Walk-through of a minibinder against an HTH crp-type domain-containing protein

The target is an HTH crp-type domain-containing protein from unclassified Candidatus Saccharibacteria; the sequence shown may be only one domain of it. Helix-turn-helix domains of this type are best known from DNA-binding regulators.

Target sequence: MEALQKFLNKYTYHSFKKGETILLKGERPDAVHVIESGLVKTYGITVDRCERLVSIDCKHEDFPIGFTLGLTQKAQYFHEAFTSCMVRMVPRADYADYLNQNAESMYARQVRVTSLLLSTLSRVEALEQPTAGGKIAHTLLYMASRVGVVLRPYNTQLKIAITQQEIANALGISRETTNTELKKLERMNLVSHSRKSYILQLDELRAYVNSWS

Starting binder, a 92-residue minibinder: STAVLEVFLDLIFLLLGVDNQEKVEKKAKKEYKKNGFDFTLKTLRDEKNNEEFFEFLKFLVNKFFPDKPEEKREIVFQVVSMLLEEIMKRKR

A model of the two together, with the target as the first chain:
């Protein structure tokens, strides 16, 4: 989106390292945060002290969305750098003016609403899986949609740079359970492990998660 | 199970905000159980169940966010409605 990037270039940015907190739950943002590069994890903490993933946000998406929309004054979840990232700091009034003044900005609004709906739907589908293996498979497909790299020449496989611990955190389950279930998926030839990455057999993995309805 | 409710509550909290999510979630779960609800992705594909869940979510928003202007609450209702329509469209 050339128009959005030109607009964003007028504003200061902050860089964050992987794992660094960008906004705390309950914090009043100084500005709308718009991702210029990298990925941002939005998550909550359960009473059991486990993370519960809400979304993975990517380039040109903004947070906190309720603040951007003028519906709330505080971040409702934690926002953390999932990779090294750069975030533009745009005053809410300026961002609202941009979104209202330009036909090309309608694209950014529609993309954001669509990704919110898709992330919420994916979470419902994952939580309804009867087994931990099914939950992990759904979560991998969601993350693949946000961060995956399709492997050539056949485009049947997708690589995700993600660790077992990051998968565990996204679902609020133990690393031991995650390891056990990932090994089961590997034995079924649905995923394979490569260094700090997983390679997904896309159509087979989708078929597996769809068999649970 | 309250899993589906919890996901929709997170969406509501993300959009409208609340000082104490845990307190509101606990009260919302109490209302949910009082009504004998047990909505799942599968049951929400049925039009009657889908509409009943939507009306319940609107009830919760109006009950726990009365200070939010009606216009702001309506934005949330529109987003929730779009998601529920998408659930009915998807087949498994």
């Amino acid at each position: 989106m050339e128009a959005l990037q030109k607009f964003l270039n007028k504003y200061t940015y902050h860089s964050f390292k992987k794992g660094e907190t960008i906004l705390l739950k309950g914090e009043r943002p100084d500005a709308v945060h718009v991702i210029e590069s990298g990925l941002v994890k939005t998550y909550g903490i359960t009473v059991d002290r486990c993370e519960r993933l809400v979304s993975i946000d990517c380039k040109h998406e903004d947070f906190p969305i309720g603040f951007t929309l003028g519906l709330t004054q505080k971040a409702q979840y934690f926002h953390e750098a999932f990779t090294s990232c750069m975030v533009r700091m745009v005053p809410r009034a300026d961002y609202a003016d941009y979104l209202n003044q330009n036909a090309e900005s309608m694209y950014a609004r529609q993309v954001r609403v669509t990704s919110l709906l898709l992330s919420t739907l994916s979470r419902v589908e994952a939580l309804e899986q009867p087994t931990a293996g099914g939950k992990i498979a759904h979560t991998l497909l969601y993350m693949a949609s946000r961060v995956g790299v399709v492997l050539r020449p056949y485009n049947t496989q997708l690589k995700i740079a993600i660790t077992q611990q990051e998968i565990a955190n996204a679902l609020g389950i133990s690393r031991e359970t995650t390891n056990t279930e990932l090994k089961k998926l590997e034995r079924m030839n649905l995923v394979s492990h490569s260094r700090k990455s997983y390679i997904l057999q896309l159509d087979e993995l989708r078929a597996y998660v769809n068999s649970w309805s | 199970s309250t899993a589906v409710l919890e996901v929709f509550l997170d969406l509501i909290f993300l959009l409208l905000g609340v000082d104490n999510q845990e307190k509101v979630e606990k009260k919302a779960k109490k209302e949910y159980k009082k009504n004998g609800f047990d909505f799942t992705l599968k049951t929400l594909r049925d039009e009657k169940n889908n509409e009943e869940f939507f009306e319940f979510l609107k009830f919760l928003v109006n009950k726990f966010f009365p200070d939010k202007p009606e216009e702001k609450r309506e934005i949330v209702f529109q987003v929730v409605s779009m998601l529920l329509e998408e659930i009915m469209k998807r087949k498994r």

The structures and the binding effects described here were all computed from models, and none has been tested at the bench.

The site on the target had three parts. A largely greasy helical surface ran through L116, L117, T120, L121, V124 and L127, with acidic E125 and E128 beside it. A second region combined the positive charges of R52 and R123 with the aromatic ring of Y77. The third was formed by I65, G66, L69 and the loop residue L71. In the starting model, the binder's helix 1 met all three, while its helix 5 lay mainly against L71, L117 and L121. This design served as the first current lead.

1. Step 1 combined L15→S in helix 1 with L83→M in helix 5. The binder's L15 had made light contact with the target's I65, G66, L69, L71, T72 and L116, and its L83 had rested against target L117, T120 and L121. For this pair, binding to the target was predicted to be much lower, and the current lead stayed in place. The model no longer placed the binder reliably, so there were no new contacts to read. Small, polar serine probably made a poor substitute for leucine's greasy bulk, though the pair was never separated.

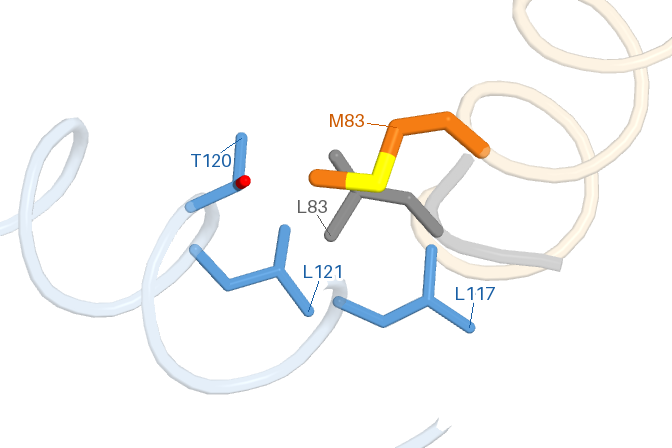
L83→M in close-up, with the old side chain in gray, the new one in orange and target residues L117, T120 and L121 in blue. The close-ups each come from a single predicted structure, whose polar contacts are dashed; the discussion ignores those that don't recur across predictions.

2. Step 2 joined L41→R in helix 3 to R92→L near the chain's end. Binder L41 had sat against target V124, E125 and E128, and its backbone had hydrogen-bonded to E128. Binder R92 had only brushed target E125, N210 and S213. Binding was evaluated for the pair, which was predicted to hurt it badly; neither substitution was kept. No trustworthy placement emerged. Arginine's charge may have suited target V124 poorly, but the loss of R92 could also have contributed.

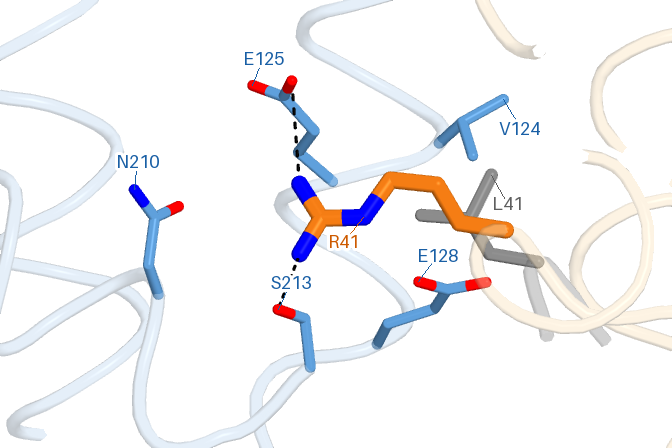
L41→R in close-up, with target residues V124, E125, E128, N210 and S213.

3. Step 3 paired D10→E in helix 1 with K42→L in helix 3. Binder D10 had formed salt bridges with target R52 and R123 and hydrogen bonds with target Y77, while binder K42 had lightly touched target E128. The binder was changed by both substitutions together, and what followed for modelled binding was severe impairment, so the current lead was unchanged. The binding arrangement could not be modelled with confidence. Glutamate carries the same negative charge as aspartate, so charge at position 10 does not explain the result.

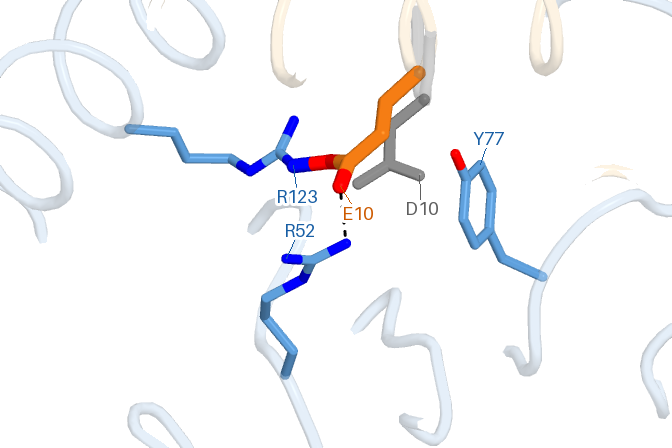
D10→E in close-up, with target residues R52, Y77 and R123.

4. Step 4 brought together G17→N, in a loop, and L41→Y. Binder G17 had made slight contact with target T72 and Q76; binder L41 had still held its place against target V124, E125 and E128. The comment attached to this pair was that it seemed to hurt binding, by a wide margin in the predictions. The lead was retained. Again the model offered no dependable pose. Tyrosine is larger than leucine and carries a polar hydroxyl, which may have fitted poorly here, but G17→N remained a possible cause.

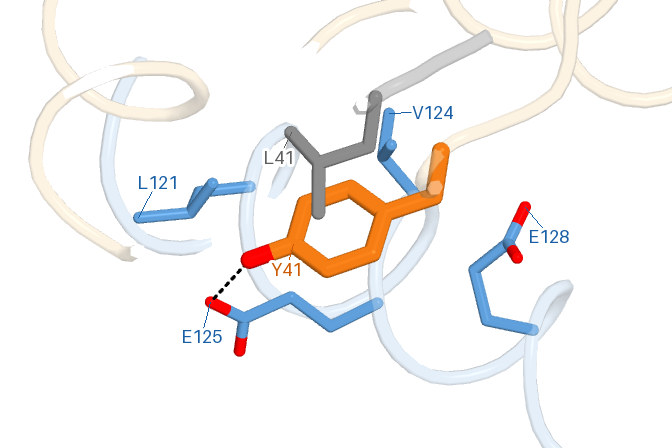
L41→Y in close-up, with target residues L121, V124, E125 and E128.

5. Step 5 combined V4→T in helix 1 with E86→D in helix 5. Binder V4 had lightly touched target V124 and E128, and binder E86 had lain against target L121. For these two substitutions, predicted binding was far lower, and they were set aside. No reliable contacts could be assigned. Threonine is more polar than valine, perhaps a drawback beside target V124, but the shorter acid at position 86 was not tested alone.

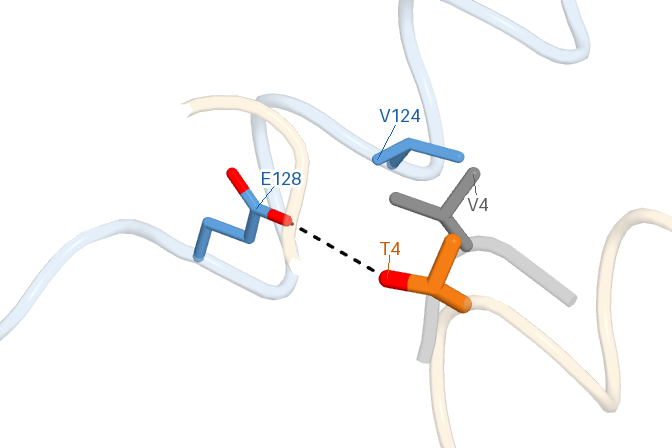
V4→T in close-up, with target residues V124 and E128.

6. Step 6 made Q21→N and E25→Q, both in helix 2. The side chain of binder Q21 had hydrogen-bonded to the backbone of target Q76 and rested on target Y77; binder E25 had made slight contact with target R52. Binding was evaluated for the pair, which was predicted to be strongly harmful, and the lead did not change. The model lost a dependable placement. Asparagine has a shorter side chain than glutamine and may not have reached as well, while E25→Q removed a negative charge near target R52.

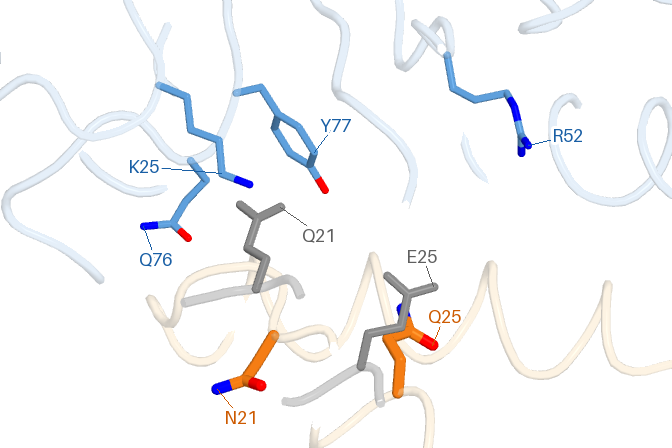
Q21→N and E25→Q in close-up, with target residues K25, R52, Q76 and Y77.

7. Step 7 introduced A3→I in helix 1 and V18→A in a loop. Binder A3 had touched target L127, and the backbone of binder V18 had hydrogen-bonded to target Q76. The binder was changed by both, and what followed for predicted binding was enhancement; the pair was carried forward as the current lead. I3 kept contact with target L127 and added E128, A18 kept its backbone hydrogen bond, and binder Q21 gained a hydrogen bond to target Q76. Isoleucine's larger greasy surface probably suited target L127, though the gain belonged to the pair.

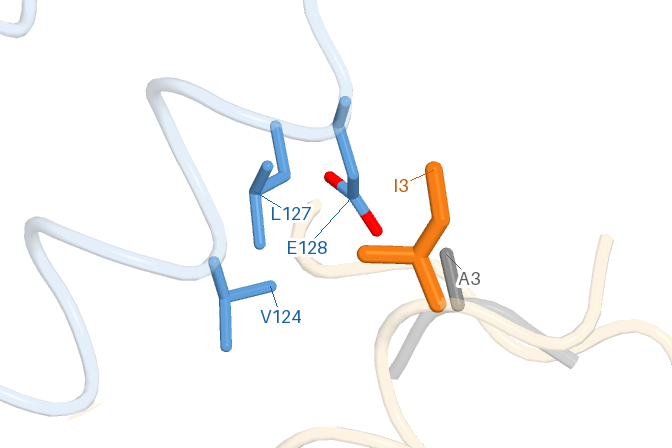
A3→I in close-up, with target residues V124, L127 and E128.

8. Step 8 placed E6→Q and D10→E in helix 1 of the new lead. Binder E6 had formed a salt bridge with target R52. Binder D10 had bridged to target R52 and R123, hydrogen-bonded to target Y77 and rested against V54 and Y77. The comment attached to the pair was that it seemed not to matter for predicted binding; the lead was left as it was. Q6 touched target R52 without a salt bridge. E10 kept its bridge to R52 and a backbone hydrogen bond to Y77, but lost the bridge to R123. The retained negative charge at position 10 may have offset some of the losses.

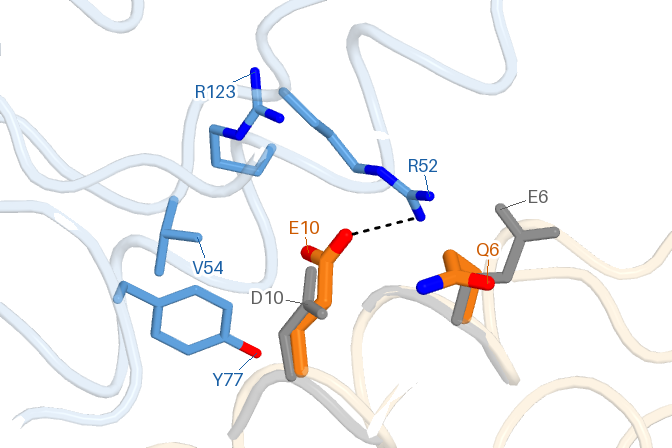
E6→Q and D10→E in close-up, with target residues R52, V54, Y77 and R123.

9. Step 9 combined L14→Q in helix 1 with K72→N in helix 5. Binder L14 had lain against target I65 and Y77, and binder K72 against target L71. For this pair, binding to the target was predicted to be higher, and both substitutions entered the current lead. Q14 kept both neighbors and gained a backbone-to-backbone hydrogen bond with target G66; N72 still met L71. Because that new bond did not involve glutamine's side chain, the contacts do not show why glutamine itself would help.

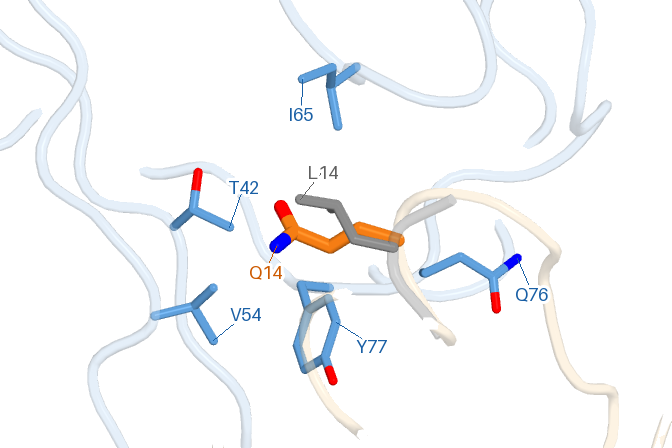
L14→Q in close-up, with target residues T42, V54, I65, Q76 and Y77.

10. Step 10 joined L11→W in helix 1 to V24→I in helix 2. In the lead, binder L11 had only grazed target L117, and binder V24 had held no steady target contact. Binding was evaluated for the pair, which was predicted to help, and both changes were carried forward. W11 reached target I65, L116 and L117 and hydrogen-bonded to T120, while I24 still made no steady contact. Elsewhere, binder D19 gained a salt bridge with target K74 and Q21 a hydrogen bond to Y77, though three contacts from V7, Q14 and L15 were lost. Tryptophan's large aromatic surface probably accounted for the broader contact at position 11.

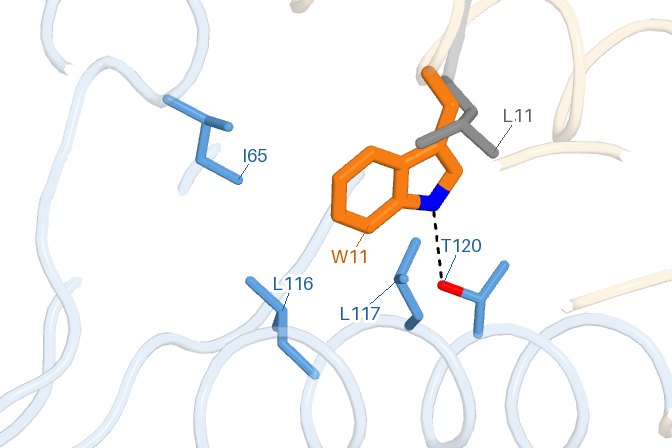
L11→W in close-up, with target residues I65, L116, L117 and T120.

11. Step 11 made F39→Y in a loop and L83→A in helix 5. Binder F39 had lightly touched target E128, and binder L83 had rested against target L117 and L121. The binder was changed by both, and what followed for modelled binding was heavy impairment; the lead stood. Y39 held no steady contact, and A83 kept L117 but lost L121, even as binder W11 gained contact with target T120. Alanine was probably too small to cover both leucines, but F39→Y may have mattered too.

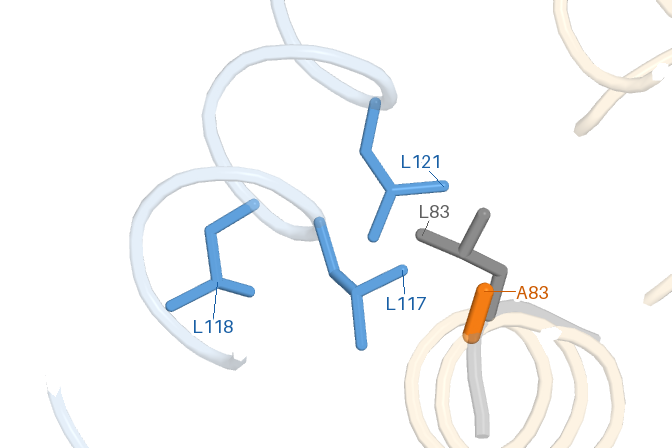
L83→A in close-up, with target residues L117, L118 and L121.

12. Step 12 paired Q21→D with F39→M. Binder Q21 had hydrogen-bonded to target Y77, and binder F39 had again made slight contact with target E128. The comment attached to this pair was that it seemed to hurt binding greatly, according to the predictions. Neither change was kept, and no dependable pose was available. Aspartate is shorter than glutamine and adds a negative charge, either of which may have disturbed position 21.

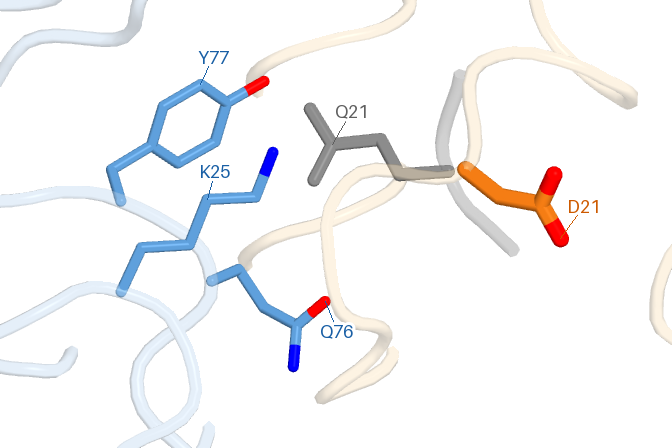
Q21→D in close-up, laid onto the earlier design's pose, with target residues K25, Q76 and Y77.

13. Step 13 combined F13→V and L15→A, both in helix 1. Binder F13 had rested on target Y77, while binder L15 had lightly touched target I65, G66, L69, L71 and T72. For this pair, predicted binding was much lower, and the lead remained. V13 still met Y77, but A15 no longer reached I65 or L69. Binder Q14 regained I65 and Q21 gained contact with Y77, while W11 lost its hydrogen bond to T120 and L83 lost L121. The smaller side chains probably left less greasy surface in contact.

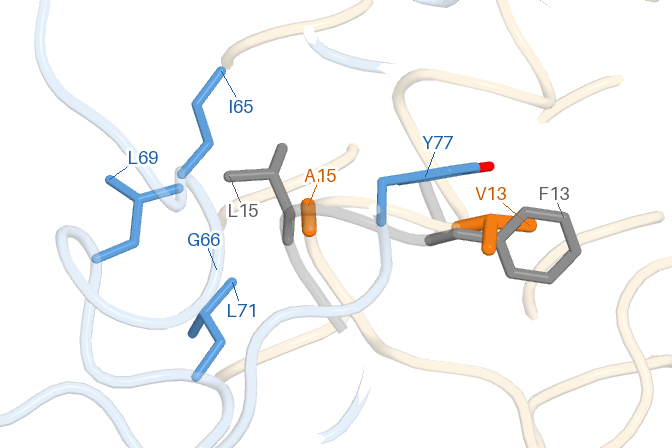
F13→V and L15→A in close-up, with target residues I65, G66, L69, L71 and Y77.

14. Step 14 made W11→L in helix 1 and E25→M in helix 2. Binder W11 had covered target I65, L116 and L117 and hydrogen-bonded to T120; binder E25 had held no steady target contact. Binding was evaluated for the pair, which was predicted to be harmful, and the lead was kept. L11 only grazed target L117, and M25 made no steady contact. Binder Q14 regained I65, L15 regained L71, and Q21 exchanged its hydrogen bond to Y77 for one to K25. Leucine probably could not replace tryptophan's broad aromatic surface.

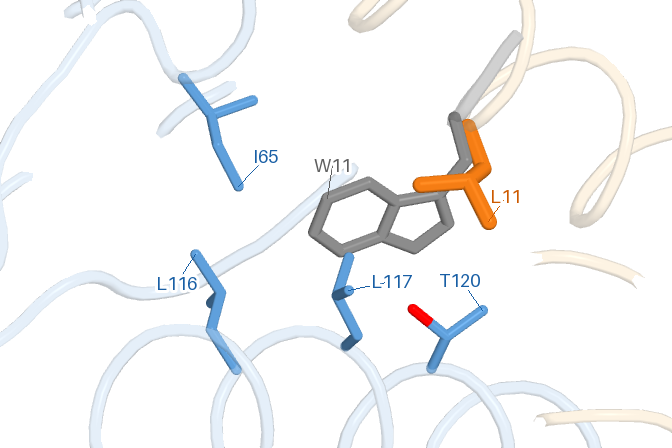
W11→L in close-up, with target residues I65, L116, L117 and T120.

15. Step 15 combined I3→A with W11→V, both in helix 1. Binder I3 had touched target L127 and E128, and binder W11 had held I65, L116, L117 and T120. The binder was changed by both, and what followed was a predicted impairment, so neither was adopted. A3 kept only L127 and V11 only L117. Binder V4 gained V124, and Q21 gained hydrogen bonds to K25 and the backbone of Q76 but lost Y77; L83 lost L121. Both new side chains were smaller, which probably reduced the greasy contact.

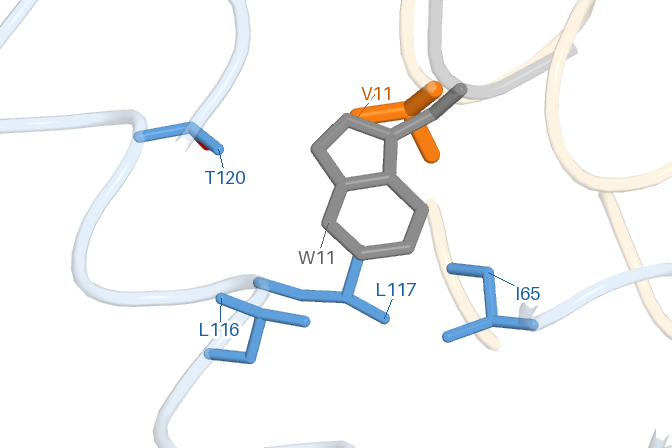
W11→V in close-up, with target residues I65, L116, L117 and T120.

The overall best was therefore the lead from step 10, carrying A3→I, V18→A, L14→Q, K72→N, L11→W and V24→I. Its predicted binding was far better than the starting design's, and its interface was modelled with confidence.

Final sequence: STIVLEVFLDWIFQLLGADNQEKIEKKAKKEYKKNGFDFTLKTLRDEKNNEEFFEFLKFLVNKFFPDKPEENREIVFQVVSMLLEEIMKRKR

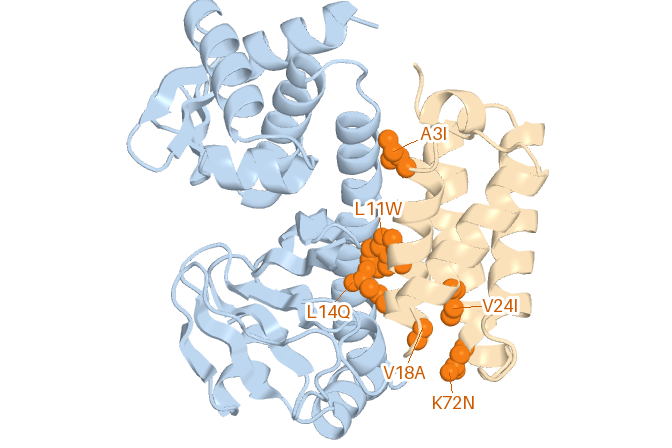
The whole final complex, with the target in pale blue, the binder in pale orange and the side chains that differ from the start as orange spheres.

What this target wants from a binder, as far as the predictions go, is a broad greasy face with a few well-placed polar contacts. The clearest preference was for tryptophan at position 11, against target I65, L116, L117 and T120: it was favored over leucine in two comparisons and over valine in one, though always with a companion change. Isoleucine at position 3 was favored over alanine twice, also in pairs. Leucines at 15, 41 and 83 appeared important, since two replacements at each accompanied large predicted losses. Polar or shrunken side chains are best avoided there, and even methionine at 83 came with a loss.

Near target R52 and Y77, an acid at position 10 looked suitable. Aspartate was kept, while glutamate was roughly neutral in one pair and part of a large loss in another. Glutamine at 21 was favored over asparagine and aspartate, and phenylalanine at 13 over valine, but these changes also came in pairs. Glutamine at 14 arrived with a gain whose source stayed unresolved. The predictions thus favor keeping the large greasy contacts and the acid at 10, and testing paired changes singly before trusting any one of them.